Mutating a nanobody against a Bacteroidota acetyltransferase

Target, an acetyltransferase from Bacteroidota (possibly one domain of it): MKTAKELMLASEPYRAMGKELFEDRQYAKEELYKYNSLAPSKIKERNQIIKKLFAKTGSRLFIEPPFRCDYGYNIEIGDNFYANYNCTILDGAKVSIGENVMFAPNVSLFTAGHPIHATPRNEGVGICLSYYYRRQCMDRR

Starting nanobody, numbered sequentially along its chain: QVQLVESGGALVQPGGSLRLSCAASGFTLSEYLMRWYRQAPGKEREWVAGMYINGSVTSYEDSVKGRFTISRDDARNTVYLQMNSLKPEDTAVYYCNVRGGEEYWGQGTQVTVSS

Structure prediction before any mutation:
């Protein structure tokens, strides 16, 4: 039987991740507040924010505001990425998006995995799985 | 090229003070989340203090609150950690960290608190 520490390390860090991850999400929110407040003509400025926020991007990208993500640094996108309005990416784990992908409006991506059967807490205990999205999405939903 | 260089680590007596510096080049510090971490021998690296983009939000690990102050000088592109009332438990290598899409670390600077 695994010790309490071994179970915790297999699930997620508790204390350091609490404050540290909160600050990471606040940073992304500050950048995305700026992103979502820019005038429509400020295309270069919006792209610069995305390139600063994401772990990796291609040279050509266009994400229609508003856009939201938890961290940004768990998101990698290929070249020629397009996302229509109201895209949300909860990148608690790695999100890899391939080349020439187009999202319809209101696409939401989750990286949450299956519930784990360890002792649950109010803070929510879970396993974040990498999420891959490689196909073009022309869905108007 | 992005670079972070810490300096100011030293041997100090308990109760003493020390100021660490982290000079950044290759980017503008004030646009990112800036942090100090420390690692004592045989222990995992731990978060100590953070400051994000507008400098008005700072946070501290409970054991250093009230004793340590994170600050920055935008003209010098440098972040500081003022450490007061130092204790032997503060002995560690202190690291500067910058977080954006990529994460950058300095080489670390040794702080030793001993009589």
């Amino acid at each position: 039987m695994k010790t309490a520490k071994e179970l915790m390390l297999a699930s997620e860090p508790y204390r350091a991740m609490g404050k540290e991850l909160f600050e990471d999400r606040q940073y992304a929110k500050e950048e995305l507040y700026k992103y979502n407040s820019l005038a429509p003509s400020k295309i270069k400025e919006r792209n610069q924010i995305i390139k600063k926020l994401f772990a990796k991007t291609g040279s050509r990208l266009f994400i229609e505001p508003p856009f939201r993500c938890d961290y940004g640094y768990n998101i990698e996108i290929g070249d020629n990425f397009y996302a229509n309005y109201n895209c949300t990416i909860l990148d608690g784990a790695k999100v890899s998006i391939g080349e020439n992908v187009m999202f319809a409006p209101n696409v939401s991506l989750f990286t949450a995995g299956h519930p784990i059967h360890a002792t649950p807490r109010n803070e929510g205990v879970g396993i974040c799985l990498s999420y891959y999205y490689r196909r073009q999405c022309m869905d108007r939903r | 090229q992005v670079q972070l260089v810490e300096s100011g680590g030293a041997l100090v007596q308990p109760g003493g003070s020390l100021r660490l510096s982290c000079a950044a080049s290759g980017f503008t510090l004030s646009e990112y989340l800036m942090r100090w971490y420390r690692q004592a021998p045989g222990k995992e690296r731990e978060w100590v203090a953070g400051m994000y983009i507008n400098g008005s939000v700072t946070s501290y690990e409970d054991s250093v609150k009230g004793r340590f102050t994170i600050s920055r000088d935008d003209a010098r592109n440098t972040v500081y950690l003022q450490m007061n009332s130092l204790k032997p438990e503060d002995t560690a290598v202190y690291y500067c960290n910058v977080r954006g899409g990529e994460e950058y670390w300095g080489q670390g600077t040794q702080v030793t608190v001993s009589s």

All structures and changes in binding were predicted by computation, and none was checked by experiment.

1. The first design put tyrosine in place of Glu31, methionine in place of Leu33 and tyrosine in place of Arg35, all in the binder's CDR1. Next to the starting baseline, it was predicted to bind far worse. Arg35 had formed salt bridges with target Glu20, Glu23 and Asp24, and Leu33 had rested against target Glu23 and Tyr27. The variant could not be placed reliably on the target. Removing a positive charge from that acidic patch was a plausible cause, though the mutations were not separated.

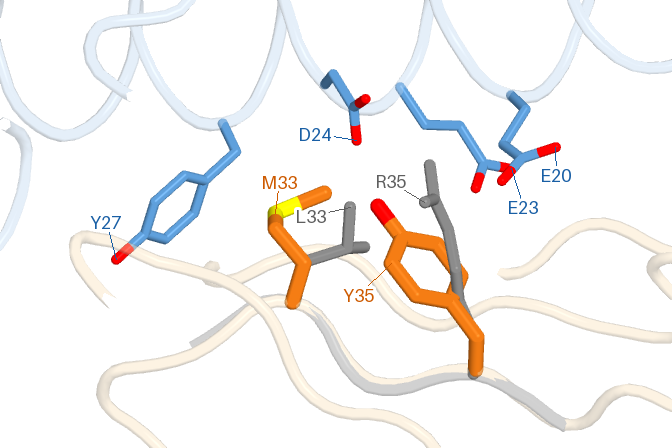
Tyrosine in place of Arg35 and methionine in place of Leu33, overlaid on the baseline pose, with old side chains gray, new ones orange and target Glu20, Glu23, Asp24 and Tyr27 blue. Only one of the repeated predictions is pictured each time, with dashes for its possible hydrogen bonds; some don't hold up in repeat predictions, and the text doesn't count them.

2. With glutamate in place of Tyr32 in CDR1, and valine in place of Arg99 and methionine in place of Gly101 in CDR3, much predicted affinity was lost. Tyr32 had leaned on target Lys52 and Arg99 on target Tyr73, while Gly101 had shared a backbone hydrogen bond with Lys52. No dependable complex emerged to show which change mattered, and the baseline stayed.

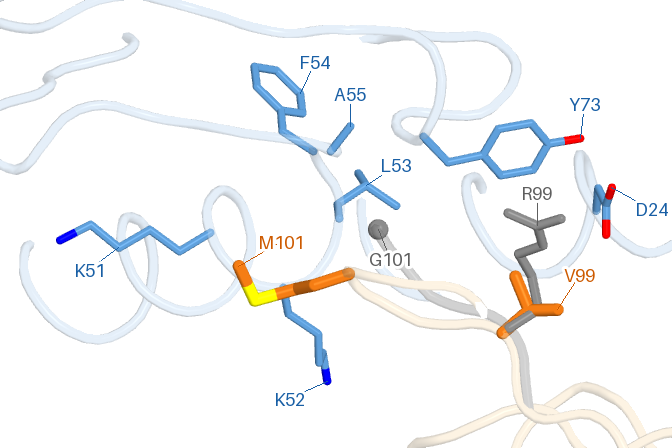
Valine in place of Arg99 and methionine in place of Gly101, overlaid on the baseline pose near target Lys52 and Tyr73.

3. Valine in place of Ile53 and asparagine in place of Ser59 in CDR2, with leucine in place of Gly100 in CDR3, sharply lowered modelled affinity. Ile53 had lain against target Tyr27 and Glu30, Ser59 had hydrogen-bonded to target Glu23, and Gly100 had only grazed the target. Lost contacts or crowding by leucine could have been responsible, but the new arrangement was uncertain. None of the mutations was kept.

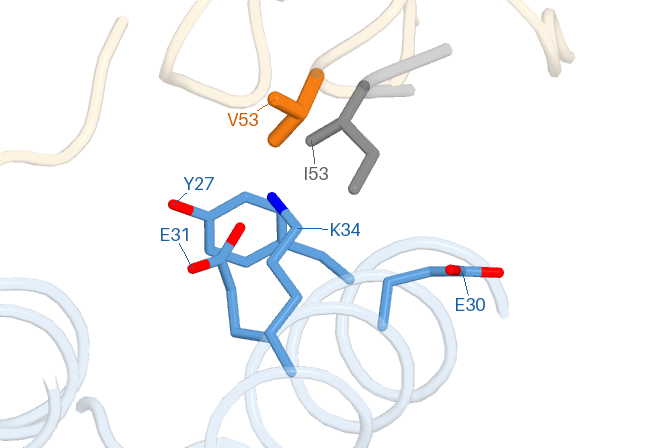
Valine in place of Ile53, beside target Tyr27, Glu30, Glu31 and Lys34.

4. For methionine in place of Gly101 alone, the predicted direction of binding was steeply downward. Glycine's backbone had bonded to that of target Lys52, whereas the variant had no convincing placement and was dropped. Such a close approach may leave little room for a side chain, or need a backbone shape that glycine adopts easily. This mutation could by itself have accounted for design 2.

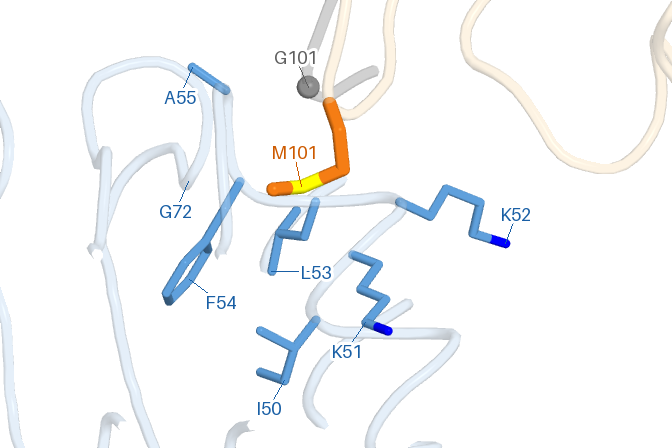
Methionine in place of Gly101, overlaid on the baseline pose near target Lys52, Leu53 and Phe54.

5. A design with leucine in place of Gly100 and tyrosine in place of Gly101 was expected to bind far worse than the baseline, which remained. Its contacts could not be assigned, but the result fitted the idea that this stretch of CDR3 needed to stay small to approach target Lys52.

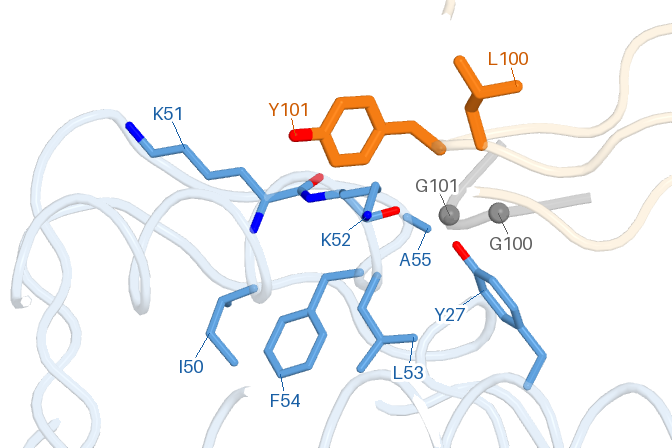
Leucine in place of Gly100 and tyrosine in place of Gly101, overlaid on the baseline pose near target Tyr27, Lys52 and Leu53.

6. As a result of arginine in place of Tyr32, tyrosine in place of Leu33 and leucine in place of CDR2's Gly50, a great deal of computed affinity was lost. Arginine may have repelled target Lys52, and larger side chains may have crowded target Glu23, which Leu33 had contacted and Gly50 had brushed. There was no trustworthy structure to check either idea, and the design was set aside.

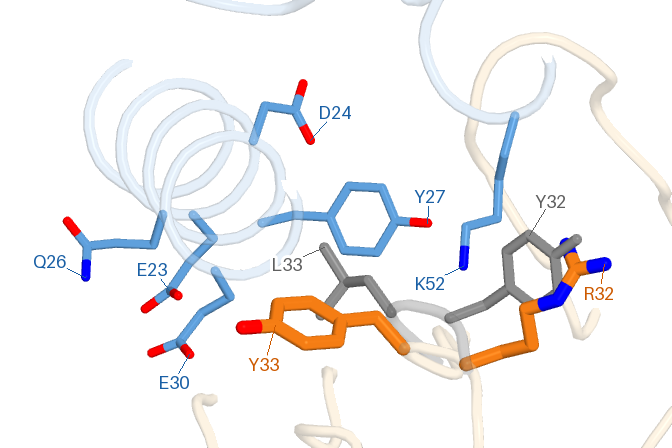
Tyrosine in place of Leu33 and arginine in place of Tyr32, near target Glu23, Tyr27 and Lys52.

7. Methionine in place of Arg35, on its own, greatly lowered predicted affinity. Methionine is long and flexible but uncharged, so it could not reproduce arginine's salt bridges to target Glu20, Glu23 and Asp24, or its hydrogen bond to the Glu20 backbone. Although the variant's position was unresolved, this single mutation suggested that those polar contacts were central. Arg35 stayed.

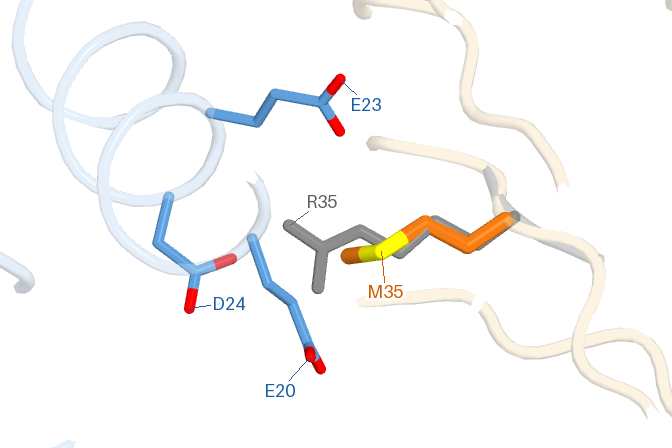
Methionine in place of Arg35, overlaid on the baseline pose near target Glu20, Glu23 and Asp24.

8. With phenylalanine in place of the binder's Glu31, aspartate in place of Tyr32 and asparagine in place of Gly50, modelled binding moved far downward. Glu31 and Gly50 had made only glancing contacts, while Tyr32 had offered target Lys52 an aromatic surface that aspartate lacks. Without a reliable complex the cause remained open, and the baseline held.

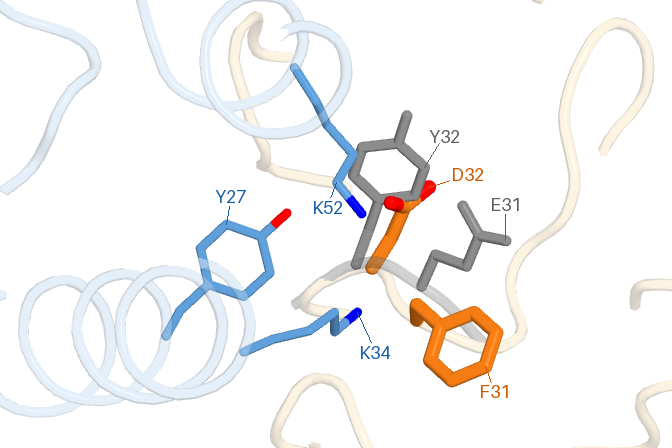
Aspartate in place of Tyr32 and phenylalanine in place of Glu31, overlaid on the baseline pose near target Tyr27, Lys34 and Lys52.

9. The design with phenylalanine in place of Leu33 and tyrosine in place of Arg99 was predicted to bind much worse than the baseline and was discarded. Leu33 had sat against target Glu23 and Tyr27, and Arg99 against target Tyr73. Rigid rings may have fitted these sites poorly, though no clear binding mode was found.

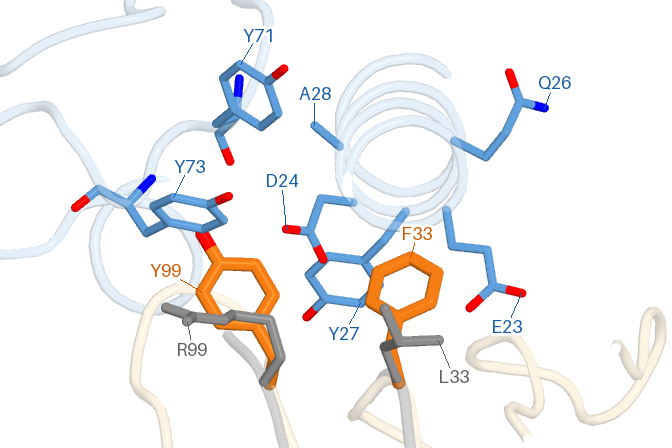
Tyrosine in place of Arg99 and phenylalanine in place of Leu33, overlaid on the baseline pose near target Glu23, Tyr27 and Tyr73.

10. With phenylalanine in place of Tyr32 and isoleucine in place of Leu33, predicted affinity was essentially neither gained nor lost. Phenylalanine still lay against target Lys52, suggesting that the ring mattered more than the hydroxyl. Isoleucine kept the contact with target Tyr27 but gave up Glu23. The starting nanobody remained the baseline.

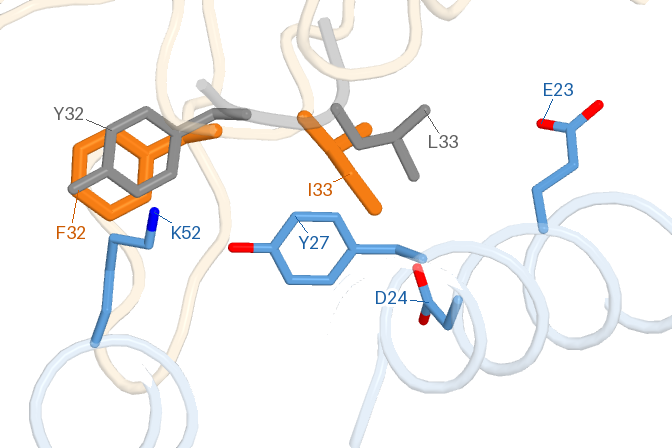
Isoleucine in place of Leu33 and phenylalanine in place of Tyr32, near target Glu23, Tyr27 and Lys52.

11. Lysine in place of Glu102, in CDR3, raised computed affinity. Both residues merely skimmed target Ala55, so direct contact did not explain the gain. However, the binder's Arg99 acquired a salt bridge with target Asp24, perhaps because removing a nearby negative charge freed it. This design became the baseline.

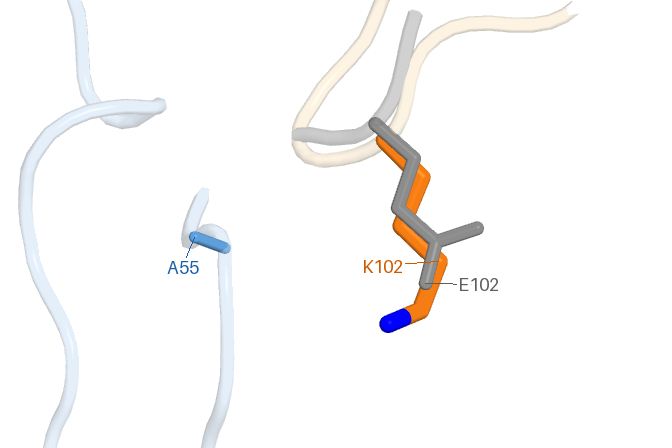
Lysine in place of Glu102, beside target Ala55.

12. For glutamine in place of Ile53 and serine in place of Asn54, both in CDR2, the predicted direction was upward. In the baseline, isoleucine had packed against target Glu30. Glutamine lay against both Tyr27 and Glu30 and hydrogen-bonded to the Tyr27 backbone and target Glu31. Position 54 had no persistent contact before or after, making glutamine the likelier, though unproven, contributor. Elsewhere, the binder's Trp47 gained a hydrogen bond to target Glu23, while the salt bridges from Arg35 to Glu20 and Arg99 to Asp24 disappeared. Both mutations joined Lys102 in the baseline.

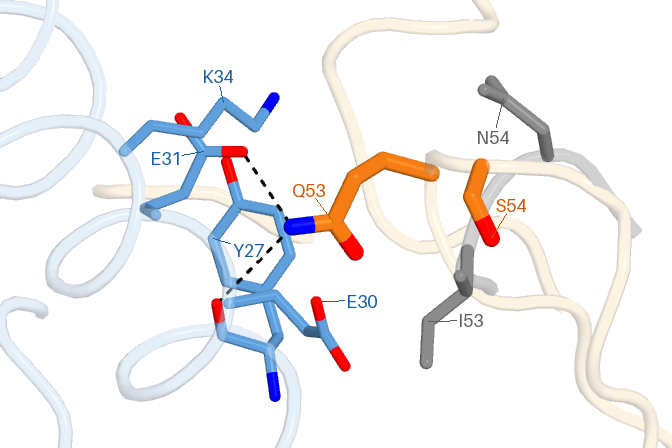
Glutamine in place of Ile53 and serine in place of Asn54, near target Tyr27, Glu30 and Glu31.

13. A design with aspartate in place of Tyr32, leucine in place of Arg35 and leucine in place of Gln53 was expected to bind far worse than this baseline. It removed the ring beside target Lys52, the charge facing target Glu23 and Asp24, and the amide near target Glu31. Any of these could have contributed. The design yielded no credible complex and was not kept.

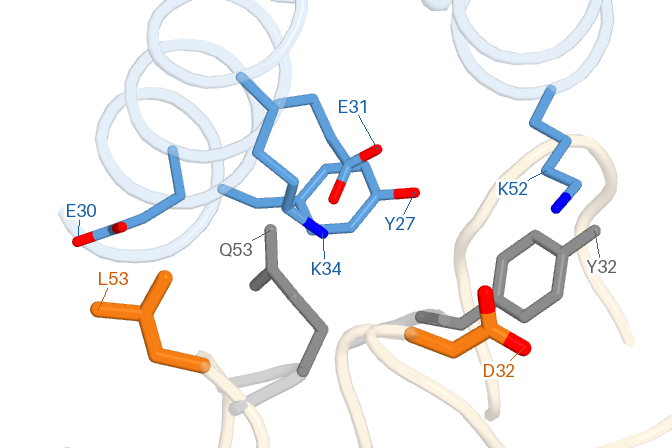
Leucine in place of Gln53 and aspartate in place of Tyr32, overlaid on the baseline pose near target Tyr27, Glu30, Glu31 and Lys52.

14. As a result of leucine in place of Tyr52, alanine in place of Gly55 and serine in place of Val57, all in CDR2, modelled affinity was gained. Tyrosine had contacted target Glu23 and Gln26. Leucine kept those partners and added Tyr27, perhaps fitting the helix more snugly. Positions 55 and 57 made no lasting target contact in either design, but indirect effects could not be excluded. All three mutations entered the baseline.

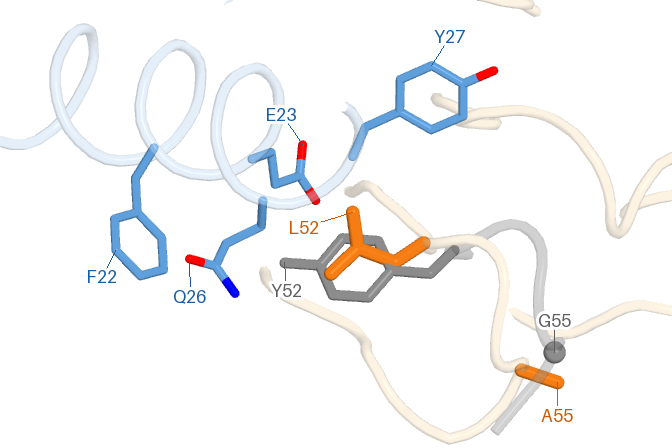
Leucine in place of Tyr52 and alanine in place of Gly55, near target Glu23, Gln26 and Tyr27.

15. Proline in place of Gly101 lowered predicted affinity. Proline rested on target Lys52, but the backbone hydrogen bond was gone, plausibly because proline has no amide hydrogen and restricts the loop's shape. The binder's Glu31 also traded a backbone hydrogen bond with target Tyr27 for one with Lys52. Glycine was retained.

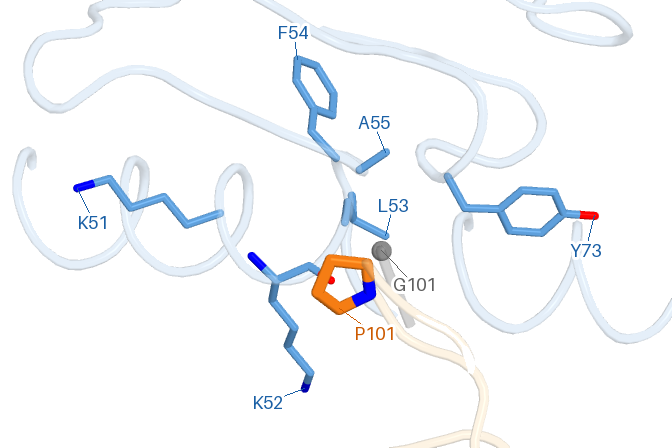
Proline in place of Gly101, near target Lys52, Leu53 and Tyr73.

The best design overall was design 14, predicted to bind far better than the start and with a confidently modelled interface. It carried the new residues Leu52, Gln53, Ser54, Ala55, Ser57 and Lys102.

Final sequence: QVQLVESGGALVQPGGSLRLSCAASGFTLSEYLMRWYRQAPGKEREWVAGMLQSASSTSYEDSVKGRFTISRDDARNTVYLQMNSLKPEDTAVYYCNVRGGKEYWGQGTQVTVSS

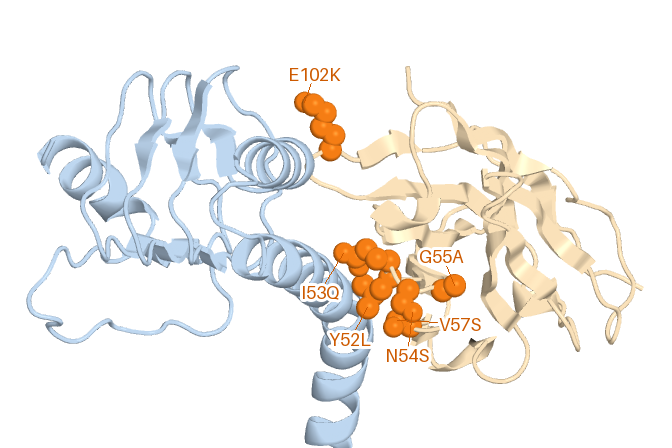
The final complex, with the target pale blue, the binder pale orange and side chains that differ from the start as orange spheres.

Against this target, the predictions favored arginine at binder position 35, facing the acidic helix residues Glu20, Glu23 and Asp24. Around it, the binder's Tyr37, Trp47 and Ser59 supplied hydrogen bonds, and Asp62 paired with target Arg15 and Lys19. Along the helix near target Tyr27, they favored branched aliphatic side chains at 33 and 52 and a hydrogen-bonding glutamine at 53, although the mutations at 52 and 53 were never tested alone. Near target Lys52, they favored an aromatic ring at 32 and glycine at 101, with lysine preferred over glutamate at 102. They argued most directly against neutralizing Arg35 or replacing Gly101. Combined mutations also cautioned against charges at 32, aromatic rings at 33, replacing Arg99 and adding bulk at 50 or 100.